# Side-chain changes in a minibinder against a bacterial reactive intermediate/imine deaminase

The target is a bacterial reactive intermediate/imine deaminase.

Target sequence: MLQSSVVHTPDAPGLPVLSQAVATDQFVLTSGQVGLDPVEGAVPESFTEEVGQACRNLQAVLRAGNCSLADVVRTFCVLTDASQLAEFNAEYILWFPGDKPARTTIVAGLVGPFRVEIEATALKNDG

Starting binder sequence: MTVDEVRELWRKFRHIARHDDSPALLPYLREQYEAVKALLARLLREGGAETERDAKELQWYYEQSLLLIAAAIERILDAEARRAGLPRR

Predicted complex (target, then binder):
């Protein structure tokens, strides 16, 4: 029997209309994480810092789902500006230093003032 | 309103939505919903931000504030229904 549970943490941005992640017995599926400071509600001026904040938020959600960035097997990344891809990659790779997740990257508009959004699928690790 | 001022407003509604379920807040929250809705409508109609990014940021905080106010109202009404033994709406 497949079951799911809602993942919640104050250490990442939350919205009343969505779950930060949903966990099953095999996976943790996160919502898209943007570079919003979960305490102050600000977006960093620097794009590199915004990418770092998005990754930090993703990490916080995964931790609340009892897994880590190392367990991520798939990311879906949205940038608002194709010219920032190299800068995105330079920061992103610091958060995924071993075997990299499968990744899709697109350029599209995002809701709000955000320049990056990252969604992740992680496999639950038995130990 | 500046981005900083609107962010503070958003933080206030975030706090209420998370922590306060007093029915006495309902008239205040309903009034605030209409006030923020009017601010958003004026922003969309007239602009008023120095940059496109500032405009997007103001719009985001207004929209999120509306969502948070609605969630606060829903939480208060659900709490009242549970005290009365009624199903959640």
């Amino acid at each position: 029997m497949l079951q799911s549970s809602v993942v919640h943490t104050p250490d990442a941005p939350g919205l009343p209309v969505l779950s930060q992640a949903v966990a099953t017995d095999q996976f943790v599926l996160t919502s898209g994480q943007v570079g919003l400071d979960p305490v102050e509600g600000a977006v960093p001026e620097s794009f590199t810092e915004e990418v770092g904040q998005a990754c930090r938020n993703l990490q916080a959600v995964l931790r609340a789902g009892n897994c880590s960035l190392a367990d991520v097997v798939r990311t879906f990344c949205v940038l608002t500006d194709a010219s920032q891809l190299a800068e995105f990659n330079a920061e992103y790779i610091l958060w995924f230093p071993g075997d990299k997740p499968a990744r899709t990257t697109i350029v599209a508009g995002l809701v709000g003032p955000f320049r990056v959004e990252i969604e992740a699928t992680a496999l639950k690790n038995d130990g | 309103m500046t981005v900083d001022e609107v962010r503070e407003l958003w933080r206030k509604f975030r706090h209420i939505a998370r922590h306060d379920d007093s029915p006495a807040l309902l008239p205040y929250l309903r009034e605030q919903y209409e006030a923020v809705k009017a601010l958003l409508a004026r922003l969309l109609r007239e602009g008023g931000a120095e940059t496109e990014r500032d405009a997007k940021e103001l719009q985001w905080y207004y929209e999120q504030s509306l969502l948070l106010i609605a969630a606060a109202i829903e939480r208060i009404l659900d709490a009242e229904a549970r005290r009365a033994g009624l199903p959640r709406r």

All structures and binding effects described here are computed, and none has been measured.

## Binder helices 1 and 3 against the target loops

R7→W is predicted to bind much more weakly than the starting design. In helix 1 of the binder, R7 lies against target G41 and A42, whereas the tryptophan variant cannot be placed on the target reliably. A rigid indole may fit this loop less easily than a flexible arginine, though there are no new contacts to confirm that. The start remains the running best.

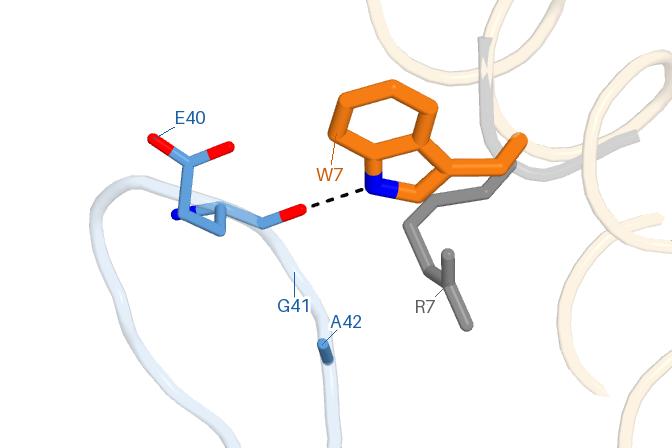
The binder's R7→W mutation near target E40, G41 and A42, with the old side chain in gray, the new one in orange and target residues in blue. Only one of the repeated predictions is pictured each time, with dashes for its possible hydrogen bonds; the text counts only contacts that most of the models share.

With R7→H/R53→M, the binder is predicted to bind more weakly, so neither mutation is kept. R53, in binder helix 3, forms a salt bridge with target E50 and a hydrogen bond to the backbone of target P113, although it also sits near the positive charge of target R115. Methionine can supply neither bond, and histidine lacks the reach of R7. The modelled complex is too uncertain to show which mutation costs more.

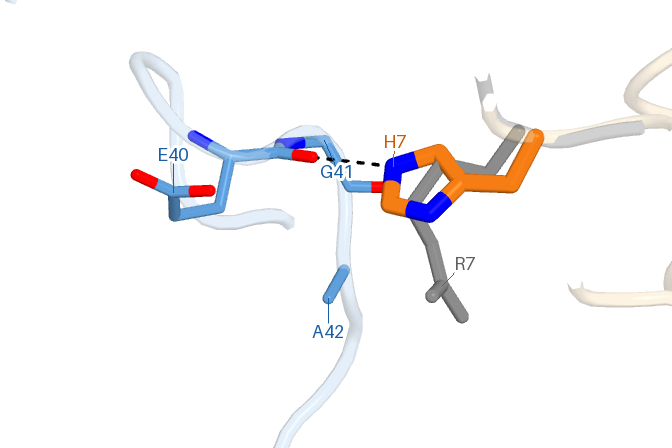
R7→H in the binder, shown with target E40, G41 and A42.

W10→F/Q64→M is predicted to bind much more tightly and becomes the running best. Binder W10 rests against target G41, which the smaller phenylalanine only grazes. In helix 3 the change runs the other way: Q64 hardly reaches target L15, while methionine settles against it.

The gain comes even though binder R53 loses its salt bridge to target E50. A smaller ring may relieve crowding, or a nonpolar side chain may be a better neighbor for leucine than an amide is. Since the mutations arrive together, neither can take the credit alone.

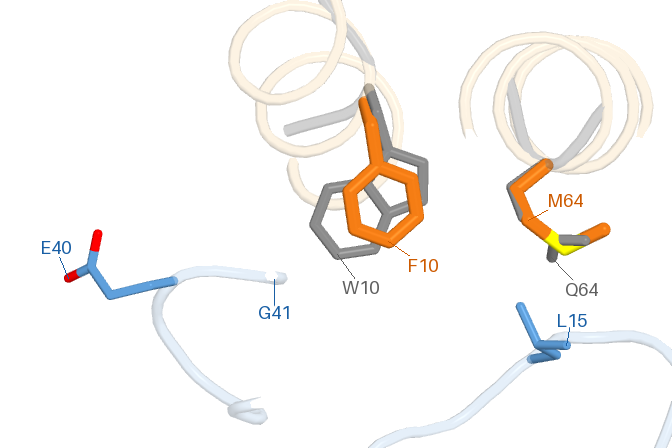
The binder mutations W10→F/Q64→M with target L15, E40 and G41.

The variant K56→W/Y61→S is predicted to bind much more weakly than this new running best and is dropped. Beforehand, binder K56 brushes target G112 and P113, and binder Y61 hydrogen-bonds to the backbone of target G41. Afterward there is no dependable model of the complex. Serine keeps a hydroxyl but is probably too short to make the tyrosine's bond, and the bulk of tryptophan could add to the problem.

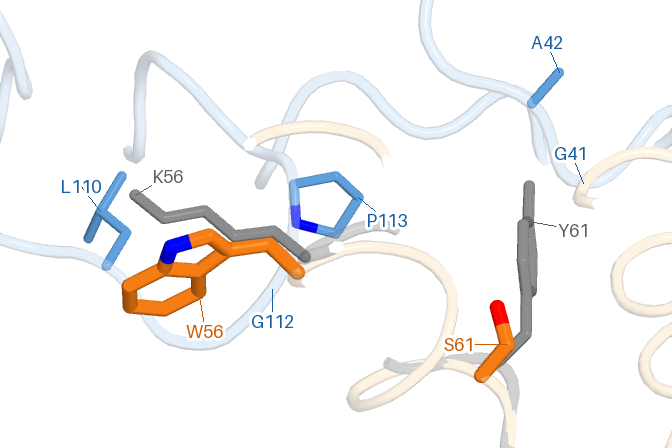
K56→W/Y61→S in the binder, alongside target G41, A42, L110, G112 and P113.

F10→L/R18→V also gives a binder predicted to bind much more weakly, leaving the running best unchanged. Both original helix 1 residues make only glancing contact, F10 with target G41 and R18 with target G14, and the variant has no trustworthy docked position. Such light contacts do not explain so large a loss. Valine's poor fit in helices is one possible contributor.

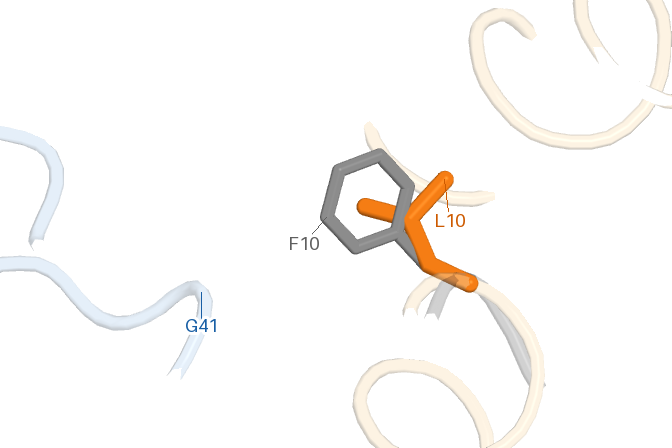
The binder's F10→L mutation beside target G41.

## Around target E40, V43 and P113

On its own, E57→F is predicted to bind more tightly, and it is carried forward. The glutamate in binder helix 3 touches target P113, while phenylalanine reaches both that proline and target V43. These are nonpolar side chains, so an aromatic ring plausibly suits them better than a carboxylate that prefers water.

Helix 1 contacts change as well. Binder R7 gains a salt bridge to target E40 and a hydrogen bond to its backbone, and binder R11 moves its hydrogen bond from the backbone of target E40 to that of V39. Some of the benefit may therefore be indirect.

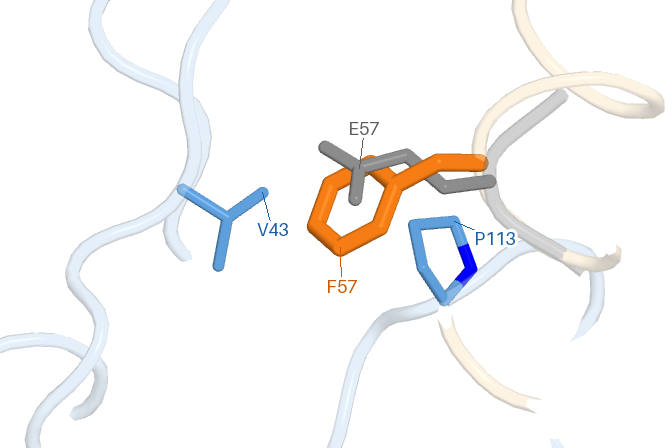
E57→F in the binder, with target V43 and P113.

R11→K/K56→R is predicted to bind about as tightly as the running best and is not adopted. Lysine at binder position 11 keeps the contact and salt bridge with target E40 but gives up the hydrogen bond to the backbone of target V39. Arginine at 56 stays against target P113 and adds a bond to the backbone of target G112, while binder R7 loses its salt bridge. Both swaps preserve charge, and the gains and losses may cancel or may each be small.

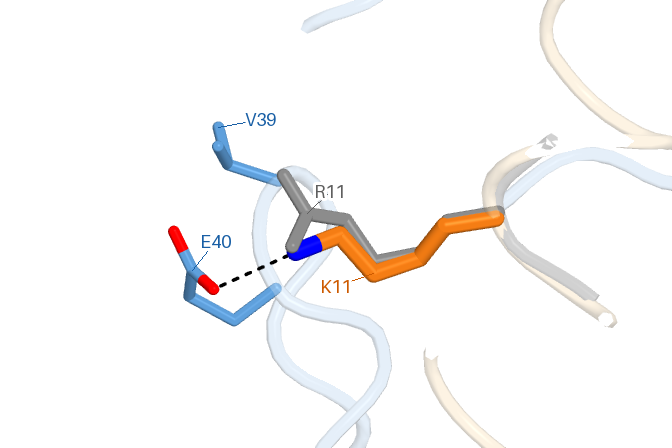
The binder's R11→K mutation next to target V39 and E40.

D21→E/F57→Q is predicted to bind more weakly, so it is set aside. Binder position 21 lies in a loop and has no lasting contact with the target as either acid. Glutamine at 57 still meets target P113 but no longer target V43, and the helix 1 bonding changes that accompanied F57 are reversed. This points to the loss of the ring as the likelier cause, although the loop mutation is not tested separately.

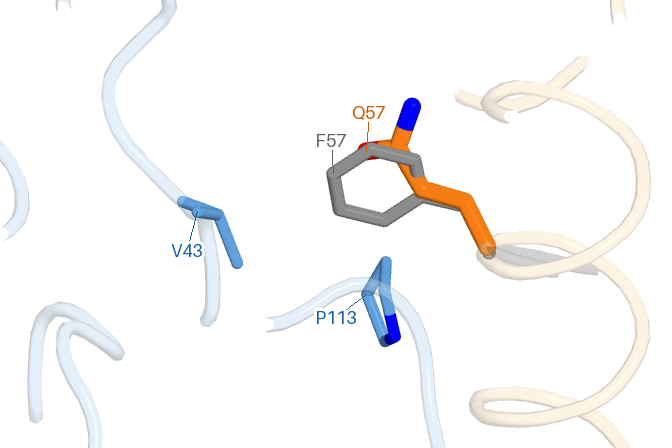
F57→Q in the binder, shown with target V43 and P113.

## Near target L15, P16 and G41

The double alanine variant V6→A/M64→A is predicted to bind more tightly and takes over as the running best. Binder position 6, in helix 1, has no consistent target contact before or after. Alanine at 64 only skims target L15, where methionine sat closely, and binder W60 loses its contact with target V111.

The contacts do not account for the improvement. Alanine favors helices, which could help, particularly in place of valine. Whichever mutation is responsible, a good prediction evidently does not require methionine against target L15.

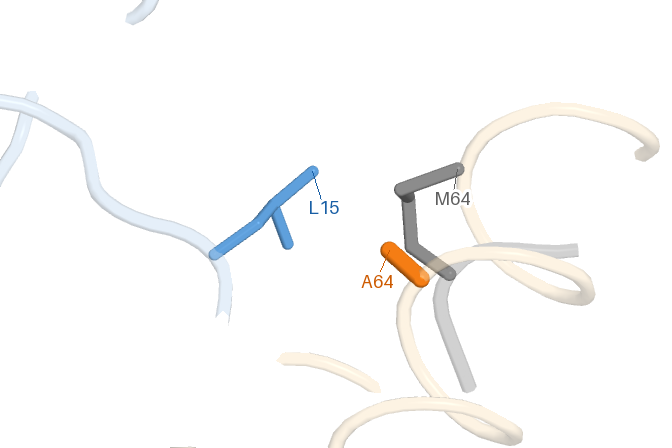
The binder's M64→A mutation beside target L15.

With F10→N, the design is predicted to bind more weakly, and phenylalanine stays. In the running best, binder F10 now sits firmly against target G41, but asparagine maintains no contact with the target. Binder R14 also loses its hydrogen bond to the backbone of target P38, and binder E8 ends up near the like charge of target E40. A small polar residue may be unable to hold helix 1 in the same position along this loop.

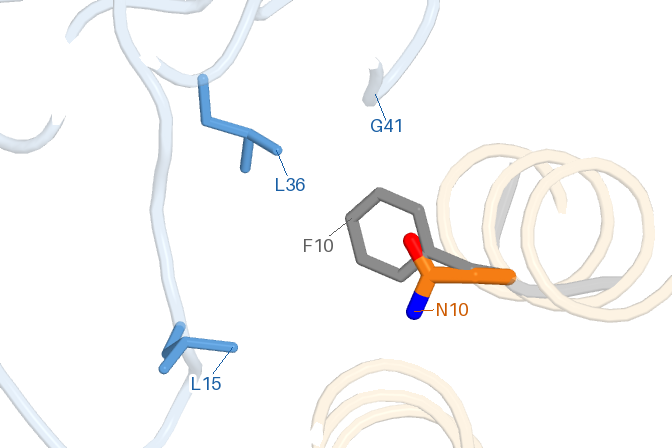
F10→N in the binder, with target L15, L36 and G41.

L68→Y leaves predicted binding essentially unchanged, so the running best keeps leucine. In binder helix 3, L68 leans on target P16. Tyrosine retains that contact, extends to target L15 and hydrogen-bonds to the backbone of target G14, while binder W60 and L67 also come to meet target L15. Added contacts need not improve a design, perhaps because burying a hydroxyl has its own cost in lost bonds to water.

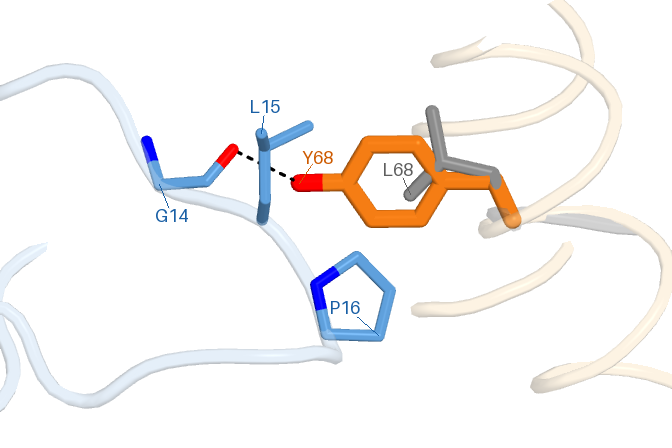
The binder's L68→Y mutation with target G14, L15 and P16.

## Charged and aromatic side chains facing the target's G41 and P113 loops

R7→K/R53→Y is predicted to bind more weakly and is not carried forward. Lysine at binder position 7 still lies along target G41 and A42, but it lacks arginine's salt bridge and backbone hydrogen bond to target E40. Binder R11 picks up a bond to that backbone instead.

Tyrosine at 53 rests on target P113, giving up the hydrogen bond to its backbone, the salt bridge to target E50 and the contact with target R115. Removing the charge beside R115 apparently does not make up for the lost polar bonds, though the cost cannot be divided between the mutations.

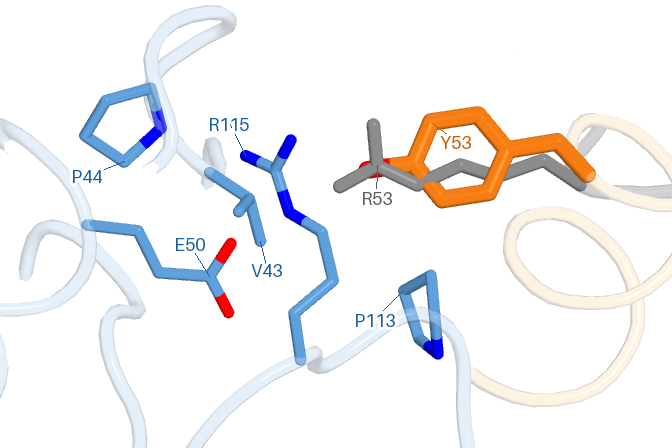
R53→Y in the binder, among target V43, P44, E50, P113 and R115.

Exchanging aromatics in F57→Y/W60→F yields a variant predicted to bind more weakly, and the running best stands. Tyrosine at binder position 57 keeps the contacts with target V43 and P113. Binder W60, also in helix 3, covers target L36, G112, P113 and F114, and the smaller phenylalanine misses G112. Binder R7 loses its bonds to target E40, and binder R53 its salt bridge to target E50. Either the smaller ring or the added hydroxyl could be shifting how the helices sit.

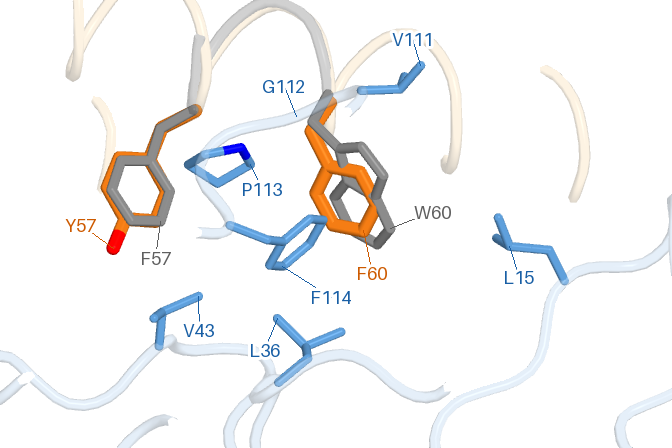
The binder mutations F57→Y/W60→F with nearby target residues, including L36, V43, G112, P113 and F114.

F10→I is predicted to bind more weakly and is discarded. Unlike phenylalanine, isoleucine does not stay in touch with target G41. Binder R7 trades its salt bridge with target E40 for simple contact, and binder W60 regains target V111. Since both polar asparagine and nonpolar isoleucine fall short as single mutations, position 10 seems to depend on the ring's shape and reach as well as its greasiness.

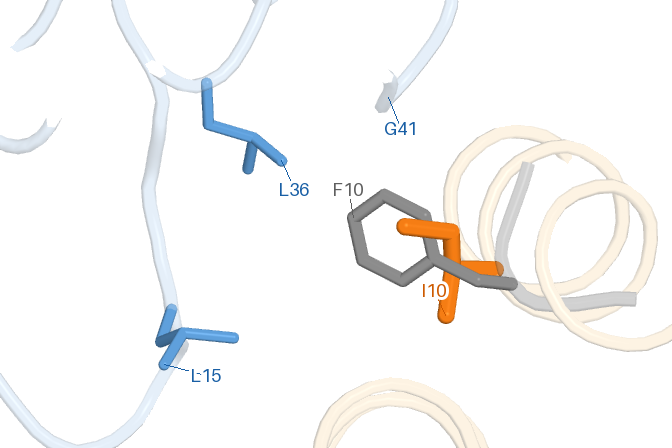
F10→I in the binder, near target L15, L36 and G41.

The K56→L/F57→M variant is predicted to bind more weakly, so the running best holds. Methionine at binder position 57 touches target V43 and P113 just as phenylalanine does. Binder K56 lies against target G112 and P113, but leucine keeps only the proline, and binder R53 loses its salt bridge to target E50 and its contact with target R115. The cause could be the missing lysine, a flexible chain replacing a flat ring, or both.

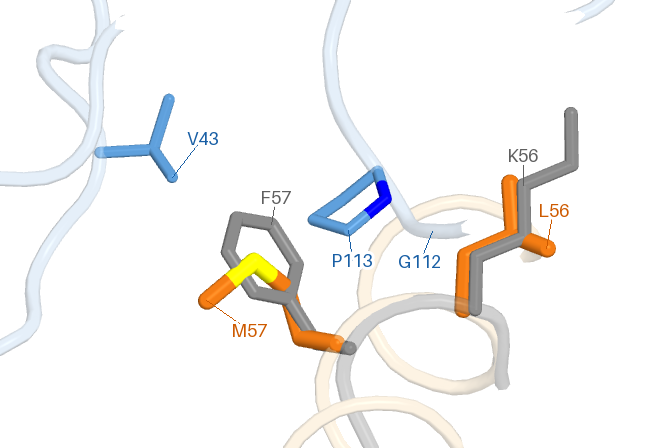
K56→L/F57→M in the binder, with target V43, G112 and P113.

K56→L/F57→V is predicted to bind much more weakly than the running best and is also dropped. The losses at binder positions 56 and 53 recur, and valine at 57 reaches target P113 but not target V43. This variant differs from the previous one only at 57, so the further decline belongs to valine in place of methionine. Its short reach and its β-branching, which helices tolerate poorly, are both plausible reasons.

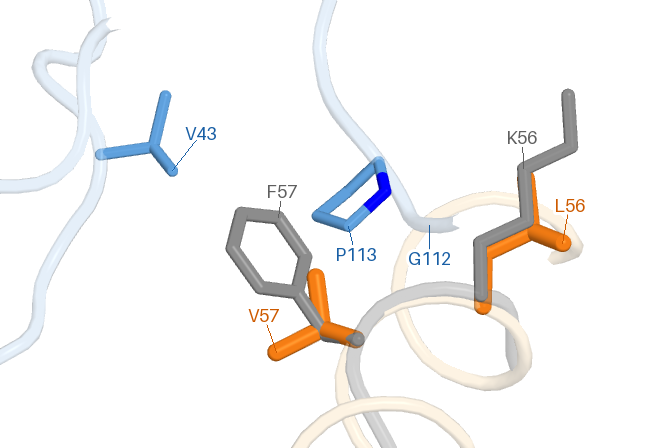
K56→L/F57→V in the binder, with target V43, G112 and P113.

## The interface as a whole

The overall best design carries V6→A/W10→F/E57→F/Q64→A relative to the start. It is predicted to bind much more tightly than the starting design, and its interface is modelled with confidence.

Final binder sequence: MTVDEARELFRKFRHIARHDDSPALLPYLREQYEAVKALLARLLREGGAETERDAKFLQWYYEASLLLIAAAIERILDAEARRAGLPRR

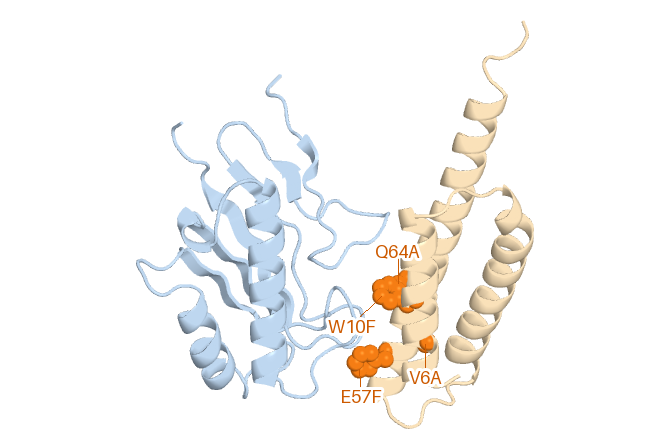
The whole final complex, with the target in pale blue, the binder in pale orange and side chains that differ from the start as orange spheres.

Along the target loop from P38 to A42, the predictions favor long, positively charged side chains and donors that can reach the backbone. Binder R7 and R11 pair with target E40, while binder R7, R14 and Y61 hydrogen-bond to the loop's main chain. At binder position 10, against target G41, designs with phenylalanine fare best.

Around target P113, they favor aromatic rings flanked by basic residues. Binder F57 spans target V43 and P113, and binder W60 covers target L36 and G112 through F114. Binder R53 reaches target E50, and position 56 appears to accept lysine or arginine. Farther along helix 3, the nonpolar binder residues L67, L68 and A71 meet target P16. Alanine suffices at 64, and tyrosine at 68 brings no clear benefit.

The predictions argue most directly against tryptophan at binder position 7, asparagine or isoleucine at 10, and glutamate or valine at 57. Replacing binder R53, W60 or Y61, or making position 56 hydrophobic, also looks unfavorable, though that evidence comes only from paired mutations.